The target is general stress protein CsbD from a Bacteroidales bacterium.

Target sequence: MNKYVKPSRNDQIWIDQKEKLLLRYSDLSDTDLYFEAGRKREMIERLGVKLGKSDAEMYLIFKSLN

Starting antibody Fv, numbered sequentially along each chain: VH: QVQLQESGPGLVKPSETLSLTCTVSGGSLSNSLLTWIRQPPGKGLEWIGYIFYGQSPHYNPSLKSRVTISVDTSKSQFSLKLSSVTAADTAVYYCATLDLGSKSRDPKEFVWGHGTTVTVSS VL: DIQMTQSPSSVSASVGDRVTITCRASQGVNEVLAWYQQKPGKAPKLLIYAASILQSGVPSRFSGSGSGTDFTLTISSLQPEDFATYYCQQLFDDPWTFGQGTKVEIK

Nothing here has been tested at the bench: the structures and every effect on binding are a model's predictions.

## H:p.Gln55Asn

This change in CDR-H2 is predicted to leave binding essentially unchanged, so the reference stays as it is. H:Gln55 hydrogen-bonds to the backbone of target Ser64 and lies against target Leu65 and Asn66. H:Asn55 keeps the Ser64 bond and the Asn66 contact, gives up Leu65, and adds a hydrogen bond to target Lys20. Both side chains are neutral amides, which probably explains why the exchange costs so little.

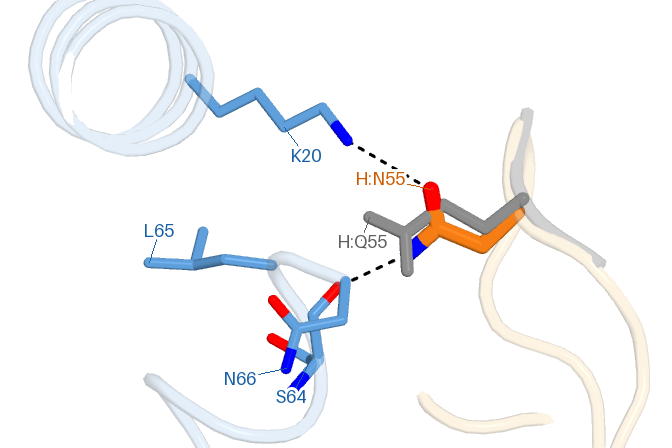
H:p.Gln55Asn, with the old side chain in gray, the new one in orange and target Lys20, Ser64, Leu65 and Asn66 in blue. Each close-up shows one of several predicted models, with close polar atoms joined by dashes; the text goes by what most predictions agree on, which may be fewer bonds.

## H:p.Gln55Ala

Cutting the same side chain back to a methyl group is also predicted to make no real difference, and the reference is kept. The hydrogen bond to the backbone of target Ser64 disappears, leaving H:Ala55 only a glancing touch on Ser64 and Asn66. H:Lys108, in CDR-H3, also loses its contact with target Glu57. The likely inference is that the polar contacts of H:Gln55 add little here.

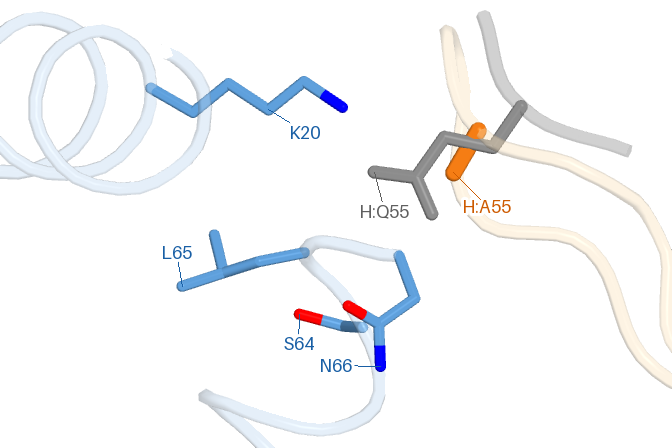
H:p.Gln55Ala beside target Lys20, Ser64, Leu65 and Asn66.

## L:p.Leu91Met

In CDR-L3, this change is predicted to bind about as well as the reference, which does not move. L:Leu91 only brushes target Tyr59 and Leu60; L:Met91 does the same and reaches Lys63 lightly. Several heavy-chain contacts drop out, among them H:Tyr50 on target Lys63 and H:Lys108 on target Glu57. Swapping one flexible nonpolar side chain for another is a mild change, which fits the flat result.

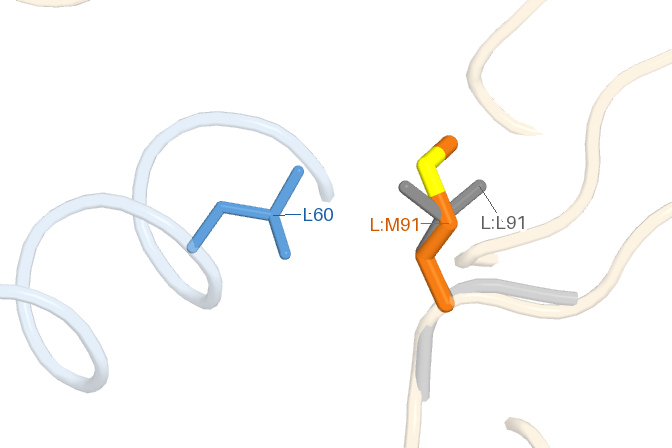
L:p.Leu91Met near target Leu60.

## L:p.Phe92Ser

This CDR-L3 change is predicted to bind more weakly, and the reference remains. L:Phe92 lays its ring against target Tyr59, while its backbone hydrogen-bonds to the same residue. With L:Ser92 the model no longer places the binder reliably, so the new contacts cannot be read. A small polar side chain cannot replace an aromatic surface against a tyrosine, and that is the probable reason for the loss.

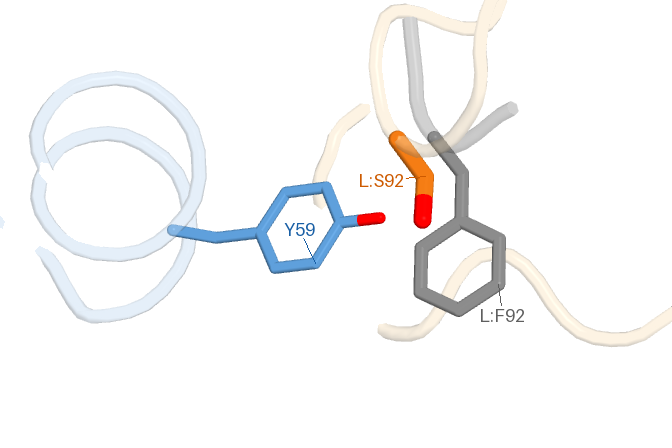
L:p.Phe92Ser laid onto the reference's pose, with target Tyr59.

## H:p.Lys108Thr

This change near the end of CDR-H3 is predicted to bind more tightly, and it is carried forward into a new reference. H:Lys108 rests against target Glu57. H:Thr108 instead hydrogen-bonds to both Lys53 and Glu57 of the target. Nearby, H:Ser104 gains a hydrogen bond to target Asp27, and the backbones of H:Arg105 and H:Asp106 gain bonds to target Leu51 and Lys53. A short, neutral, polar side chain may suit this mixed-charge spot better than a long positive one.

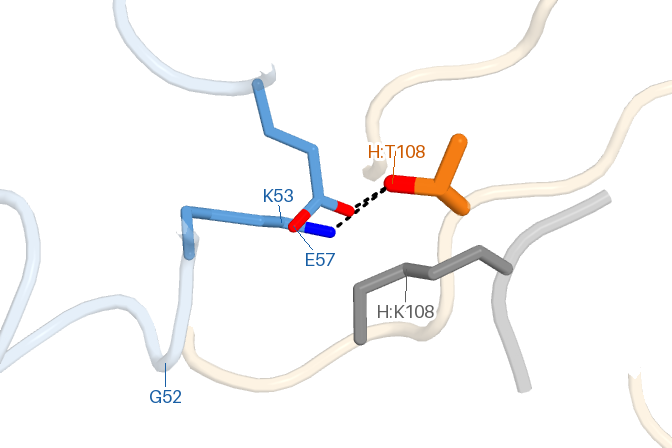
H:p.Lys108Thr with target Gly52, Lys53 and Glu57.

## H:p.Leu100Tyr/L:p.Val32Ala

Together, these changes in CDR-H3 and CDR-L1 are predicted to bind far more weakly, so neither is kept. In the reference, H:Leu100 packs against target Leu60 and Ile61, and L:Val32 against Ala56, Tyr59 and Leu60. The altered binder is placed elsewhere on the target: H:Tyr100 now meets Ile15, and L:Ala32 merely grazes Lys3 and Tyr4. Both changes disturb nonpolar contacts, but this pair cannot show which one matters more.

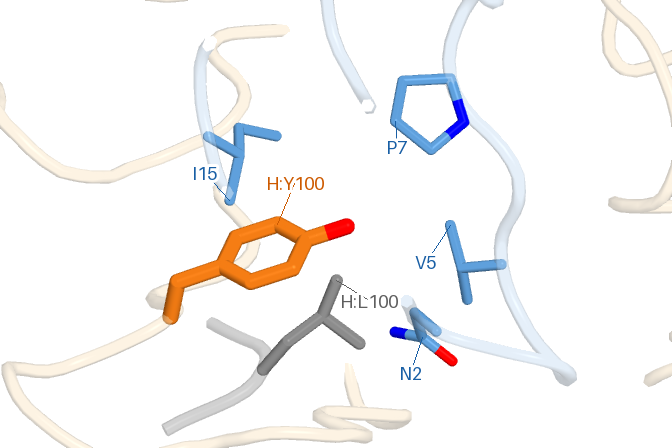
H:p.Leu100Tyr, the earlier binder laid onto the new pose, with target Asn2, Val5, Pro7 and Ile15.

## H:p.His58Asn

This CDR-H2 change is predicted to bind more weakly, leaving the reference in place. Neither H:His58 nor H:Asn58 holds a lasting contact with the target, so the position itself does not explain the drop. What changes lies elsewhere: H:Ser104, H:Arg105 and H:Asp106 lose their hydrogen bonds to target Asp27, Leu51 and Lys53, while H:Asn31 picks up a contact with target Arg24. Why a change at 58 should unsettle CDR-H3 is unclear.

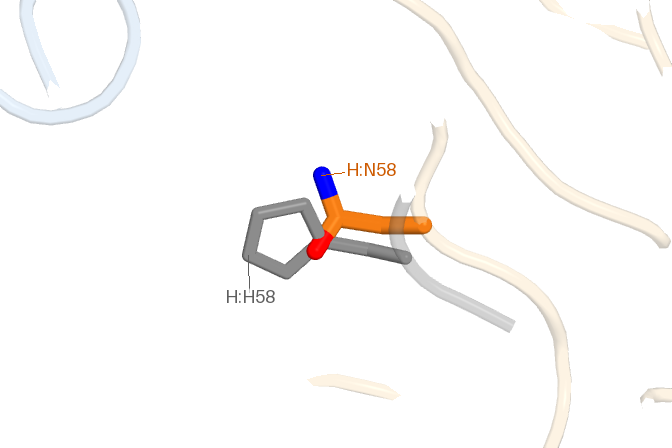
H:p.His58Asn, with no target residue close enough to be drawn.

## H:p.Phe52Leu/L:p.Phe92Tyr

This pair, in CDR-H2 and CDR-L3, is predicted to bind far more weakly, and the reference stands. H:Phe52 lies on target Arg24 and Ser64; L:Phe92 sits on Tyr59. The model gives no dependable placement for the double change, so its contacts say nothing about the cause. Leucine does remove an aromatic ring from beside Arg24, whereas tyrosine keeps one at 92, but the pair alone cannot assign the blame.

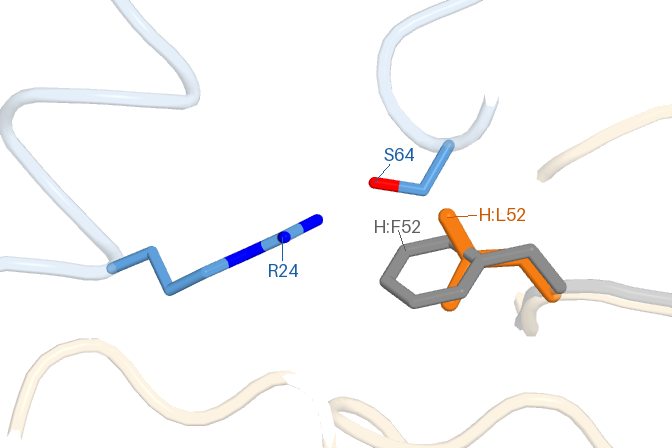
H:p.Phe52Leu laid onto the reference's pose, with target Arg24 and Ser64.

## H:p.Phe52Tyr/L:p.Phe92Val

Here too the pair is predicted to bind far more weakly, and nothing is carried forward. The binder moves to another part of the target, where H:Tyr52 packs on Asp11, Trp14 and Ile15 and hydrogen-bonds to Lys18, and L:Val92 rests on Lys6. Valine removes the aromatic ring that faces target Tyr59, which may contribute, though the tyrosine at 52 changes at the same time.

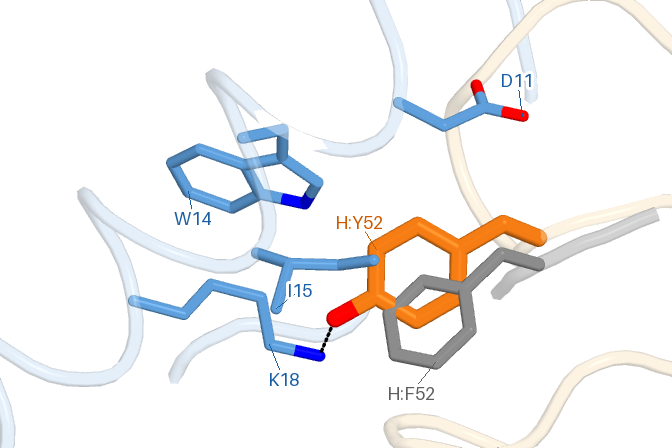
H:p.Phe52Tyr, the earlier binder laid onto the new pose, with target Asp11, Trp14, Ile15 and Lys18.

## H:p.Asp106Glu/L:p.Tyr49Arg

These changes, in CDR-H3 and the light-chain framework, are predicted to leave binding about level, and the reference is unchanged. H:Glu106 keeps the hydrogen bond that H:Asp106 makes through its backbone to target Lys53, which is reasonable because the side chain is not needed for it. L:Tyr49 packs on target Glu57; L:Arg49 forms a salt bridge with it instead. That opposite-charge pairing brings no visible net gain in this combination.

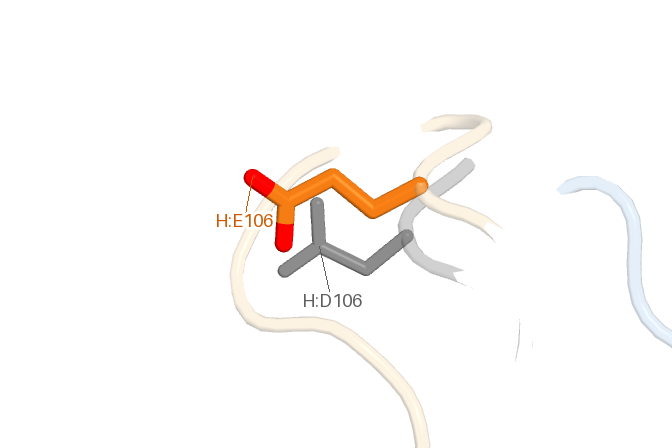
H:p.Asp106Glu, with no target residue close enough to be drawn.

## H:p.Ser102Val/L:p.Ile53Thr

The pair, from CDR-H3 and CDR-L2, is predicted to bind about as tightly as the reference, which is retained. H:Ser102 and H:Val102 both touch target Arg24, Tyr25 and Ser26 only lightly. L:Ile53 has a faint contact with target Ser54 and Glu57 that L:Thr53 lacks. H:Gln55 gains a contact with target Lys20. Since neither altered side chain starts with much of a grip, a flat result is unsurprising.

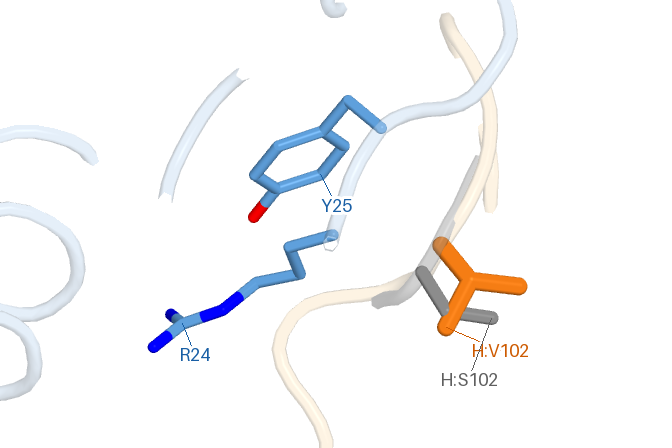
H:p.Ser102Val with target Arg24 and Tyr25.

## H:p.Leu100Tyr

Tried alone on the reference, this CDR-H3 change is predicted to bind far more weakly, and it is not adopted. H:Leu100 packs on target Leu60 and Ile61, with a backbone hydrogen bond to Lys53. With H:Tyr100 the binder has no trustworthy placement. Tyrosine is larger and more polar than leucine, and probably fits poorly against these two nonpolar residues. This change is therefore enough on its own to spoil the prediction; the effect of L:p.Val32Ala remains unknown.

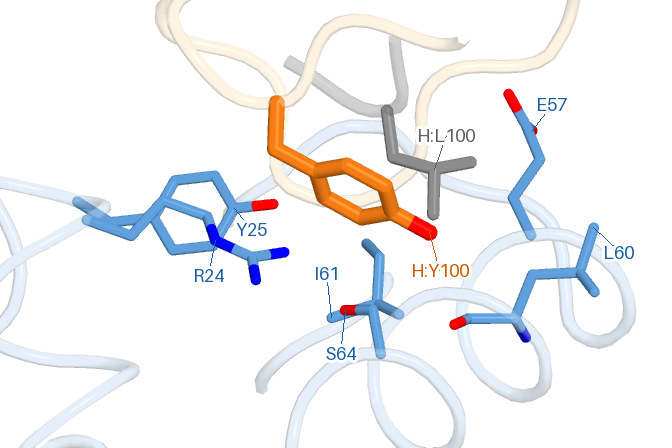
H:p.Leu100Tyr laid onto the reference's pose, with target Arg24, Tyr25, Glu57, Leu60, Ile61 and Ser64.

## H:p.Leu98Ile/L:p.Phe92Tyr

This pair, in CDR-H3 and CDR-L3, is predicted to bind more tightly, and both changes enter the new reference. L:Tyr92 keeps the contacts of L:Phe92, packing on target Tyr59 and hydrogen-bonding to it through the backbone. H:Leu98 brushes target Leu60, and H:Ile98 has no lasting contact. Around them, H:Leu33 and L:Leu91 gain packing on Leu60 while L:Val32 loses it. Retaining an aromatic ring at 92 probably helps preserve the site, but the gain cannot be divided between the two changes.

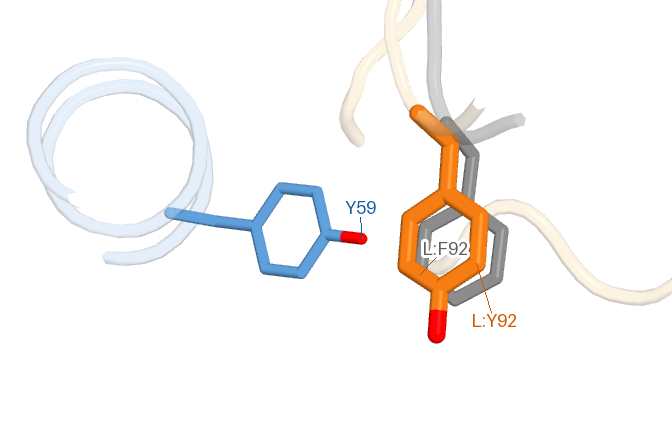
L:p.Phe92Tyr with target Tyr59.

## H:p.Gly101Arg/H:p.Ser104Asp

Both changes lie in CDR-H3, and together they are predicted to bind far more weakly; the reference holds. H:Gly101 only grazes target Arg24 and Tyr25, whereas H:Arg101 packs on both and hydrogen-bonds to the backbone of Arg24. H:Ser104, which hydrogen-bonds to target Asp27, loses its contact as aspartate. The binder shifts, and H:Leu33 comes away from Leu60 and Ser64. Like charges, arginine by Arg24 and aspartate by Asp27, are a likely problem, though their shares are unknown.

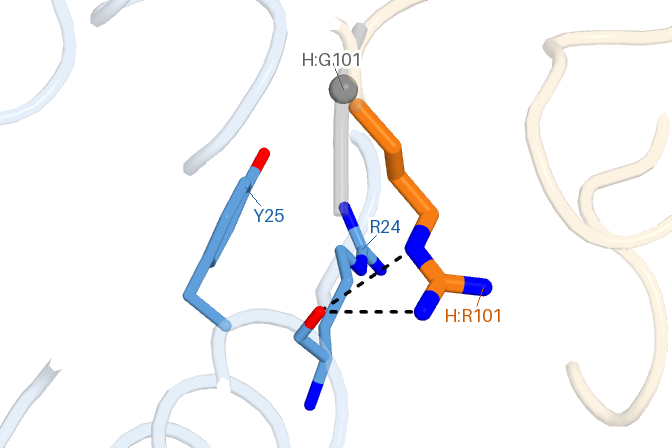
H:p.Gly101Arg with target Arg24 and Tyr25.

## H:p.Phe52Arg/L:p.Ala50Trp

These changes in CDR-H2 and CDR-L2 are predicted to bind far more weakly, so the reference persists. H:Phe52 packs on target Arg24, and L:Ala50 barely meets Ser54 and Ala56. In the altered complex the binder sits differently: H:Arg52 packs on Tyr59 but lies near Arg41, while L:Trp50 covers Leu60, Lys63 and Ser64. Putting a positive charge where Arg24 waits is a plausible fault, but the bulky tryptophan could equally be responsible.

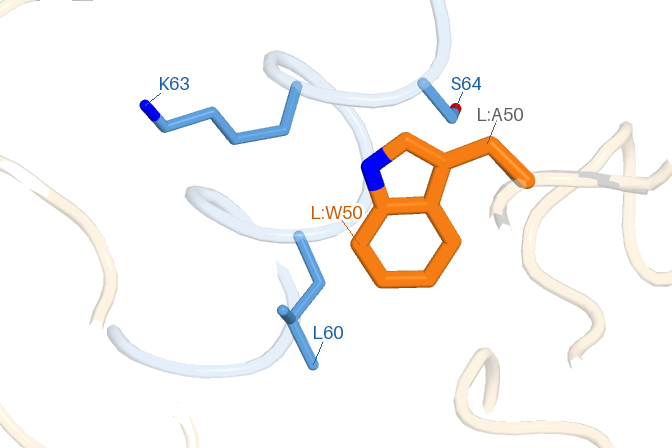
L:p.Ala50Trp, the earlier binder laid onto the new pose, with target Leu60, Lys63 and Ser64.

## H:p.Gln55Arg/L:p.Tyr92Phe

This pair, in CDR-H2 and CDR-L3, is predicted to bind more weakly and is set aside. H:Gln55 packs on target Lys20 and hydrogen-bonds to the backbone of Ser64; H:Arg55 instead forms salt bridges with Glu45 and Asp55. L:Tyr92 sits on Tyr59, but L:Phe92 contacts Lys53 and Ile61. A positive side chain is probably unwelcome beside Lys20, although the return to phenylalanine may also play a part.

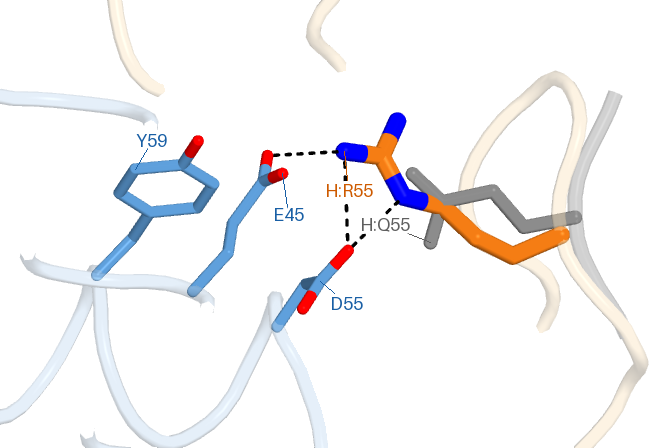
H:p.Gln55Arg, the earlier binder laid onto the new pose, with target Glu45, Asp55 and Tyr59.

## H:p.Arg105Lys/L:p.Asn30Ile

This pair, in CDR-H3 and CDR-L1, is predicted to bind more tightly, and both changes are carried forward. H:Lys105 repeats the contacts of H:Arg105: a hydrogen bond to the backbone of target Val49 and a backbone-to-backbone one with Leu51. L:Asn30 has no lasting contact, whereas L:Ile30 packs on target Tyr59. That added nonpolar contact is a plausible source of the gain, but the two changes are not separated.

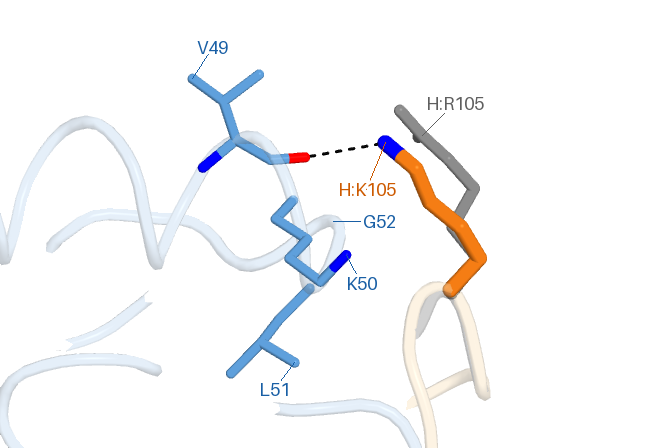
H:p.Arg105Lys with target Val49, Lys50, Leu51 and Gly52.

## The final design

The last reference is the best design overall, predicted to bind far more tightly than the starting antibody. It carries H:p.Leu98Ile, H:p.Arg105Lys, H:p.Lys108Thr, L:p.Asn30Ile and L:p.Phe92Tyr.

Final design: VH: QVQLQESGPGLVKPSETLSLTCTVSGGSLSNSLLTWIRQPPGKGLEWIGYIFYGQSPHYNPSLKSRVTISVDTSKSQFSLKLSSVTAADTAVYYCATIDLGSKSKDPTEFVWGHGTTVTVSS VL: DIQMTQSPSSVSASVGDRVTITCRASQGVIEVLAWYQQKPGKAPKLLIYAASILQSGVPSRFSGSGSGTDFTLTISSLQPEDFATYYCQQLYDDPWTFGQGTKVEIK

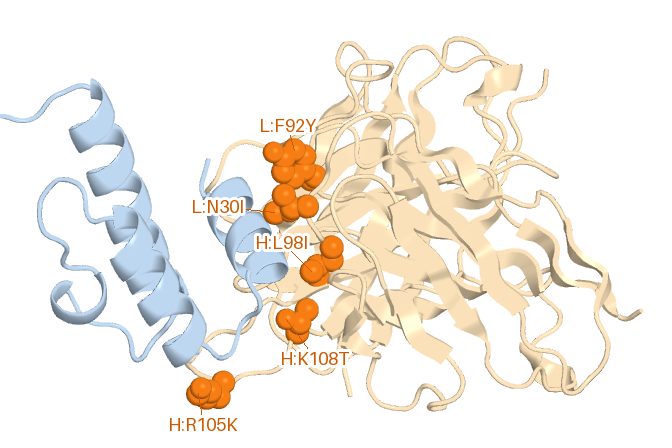
The whole final complex, target pale blue and binder pale orange, with the side chains that differ from the start as orange spheres.

## What this target wants from a binder

The predictions favor a nonpolar center. H:Leu100 against target Leu60 and Ile61 is the clearest requirement, since tyrosine there fails even alone. Position L:92 favors an aromatic side chain against target Tyr59: serine alone weakens binding, and tyrosine belongs to the best design. L:Ile30 may add to this patch.

Phenylalanine at H:52, beside target Arg24, looks worth keeping. Leucine, tyrosine and arginine all accompany large losses, but always with a second change, so the case is strong rather than settled.

Around the polar rim, the predictions favor threonine over lysine at H:108, near target Lys53 and Glu57. H:Ser104 and the backbone of CDR-H3 supply hydrogen bonds to target Asp27, Leu51 and Lys53, so that loop is best disturbed little. L:Asp94 pairs with the opposite charge of target Lys63, though no alternative is tried. H:His58 is better kept than changed to asparagine, for reasons the contacts leave open.

H:55 accepts glutamine, asparagine or alanine; arginine is suspect there. Avoid adding positive charge near target Lys20 and Arg24, or negative charge near Asp27, bearing in mind that these warnings rest on paired changes. L:Leu91 tolerates methionine, and the paired changes at H:102 with L:53, and at H:106 with L:49, make little difference, so those positions offer freedom more than predicted gain.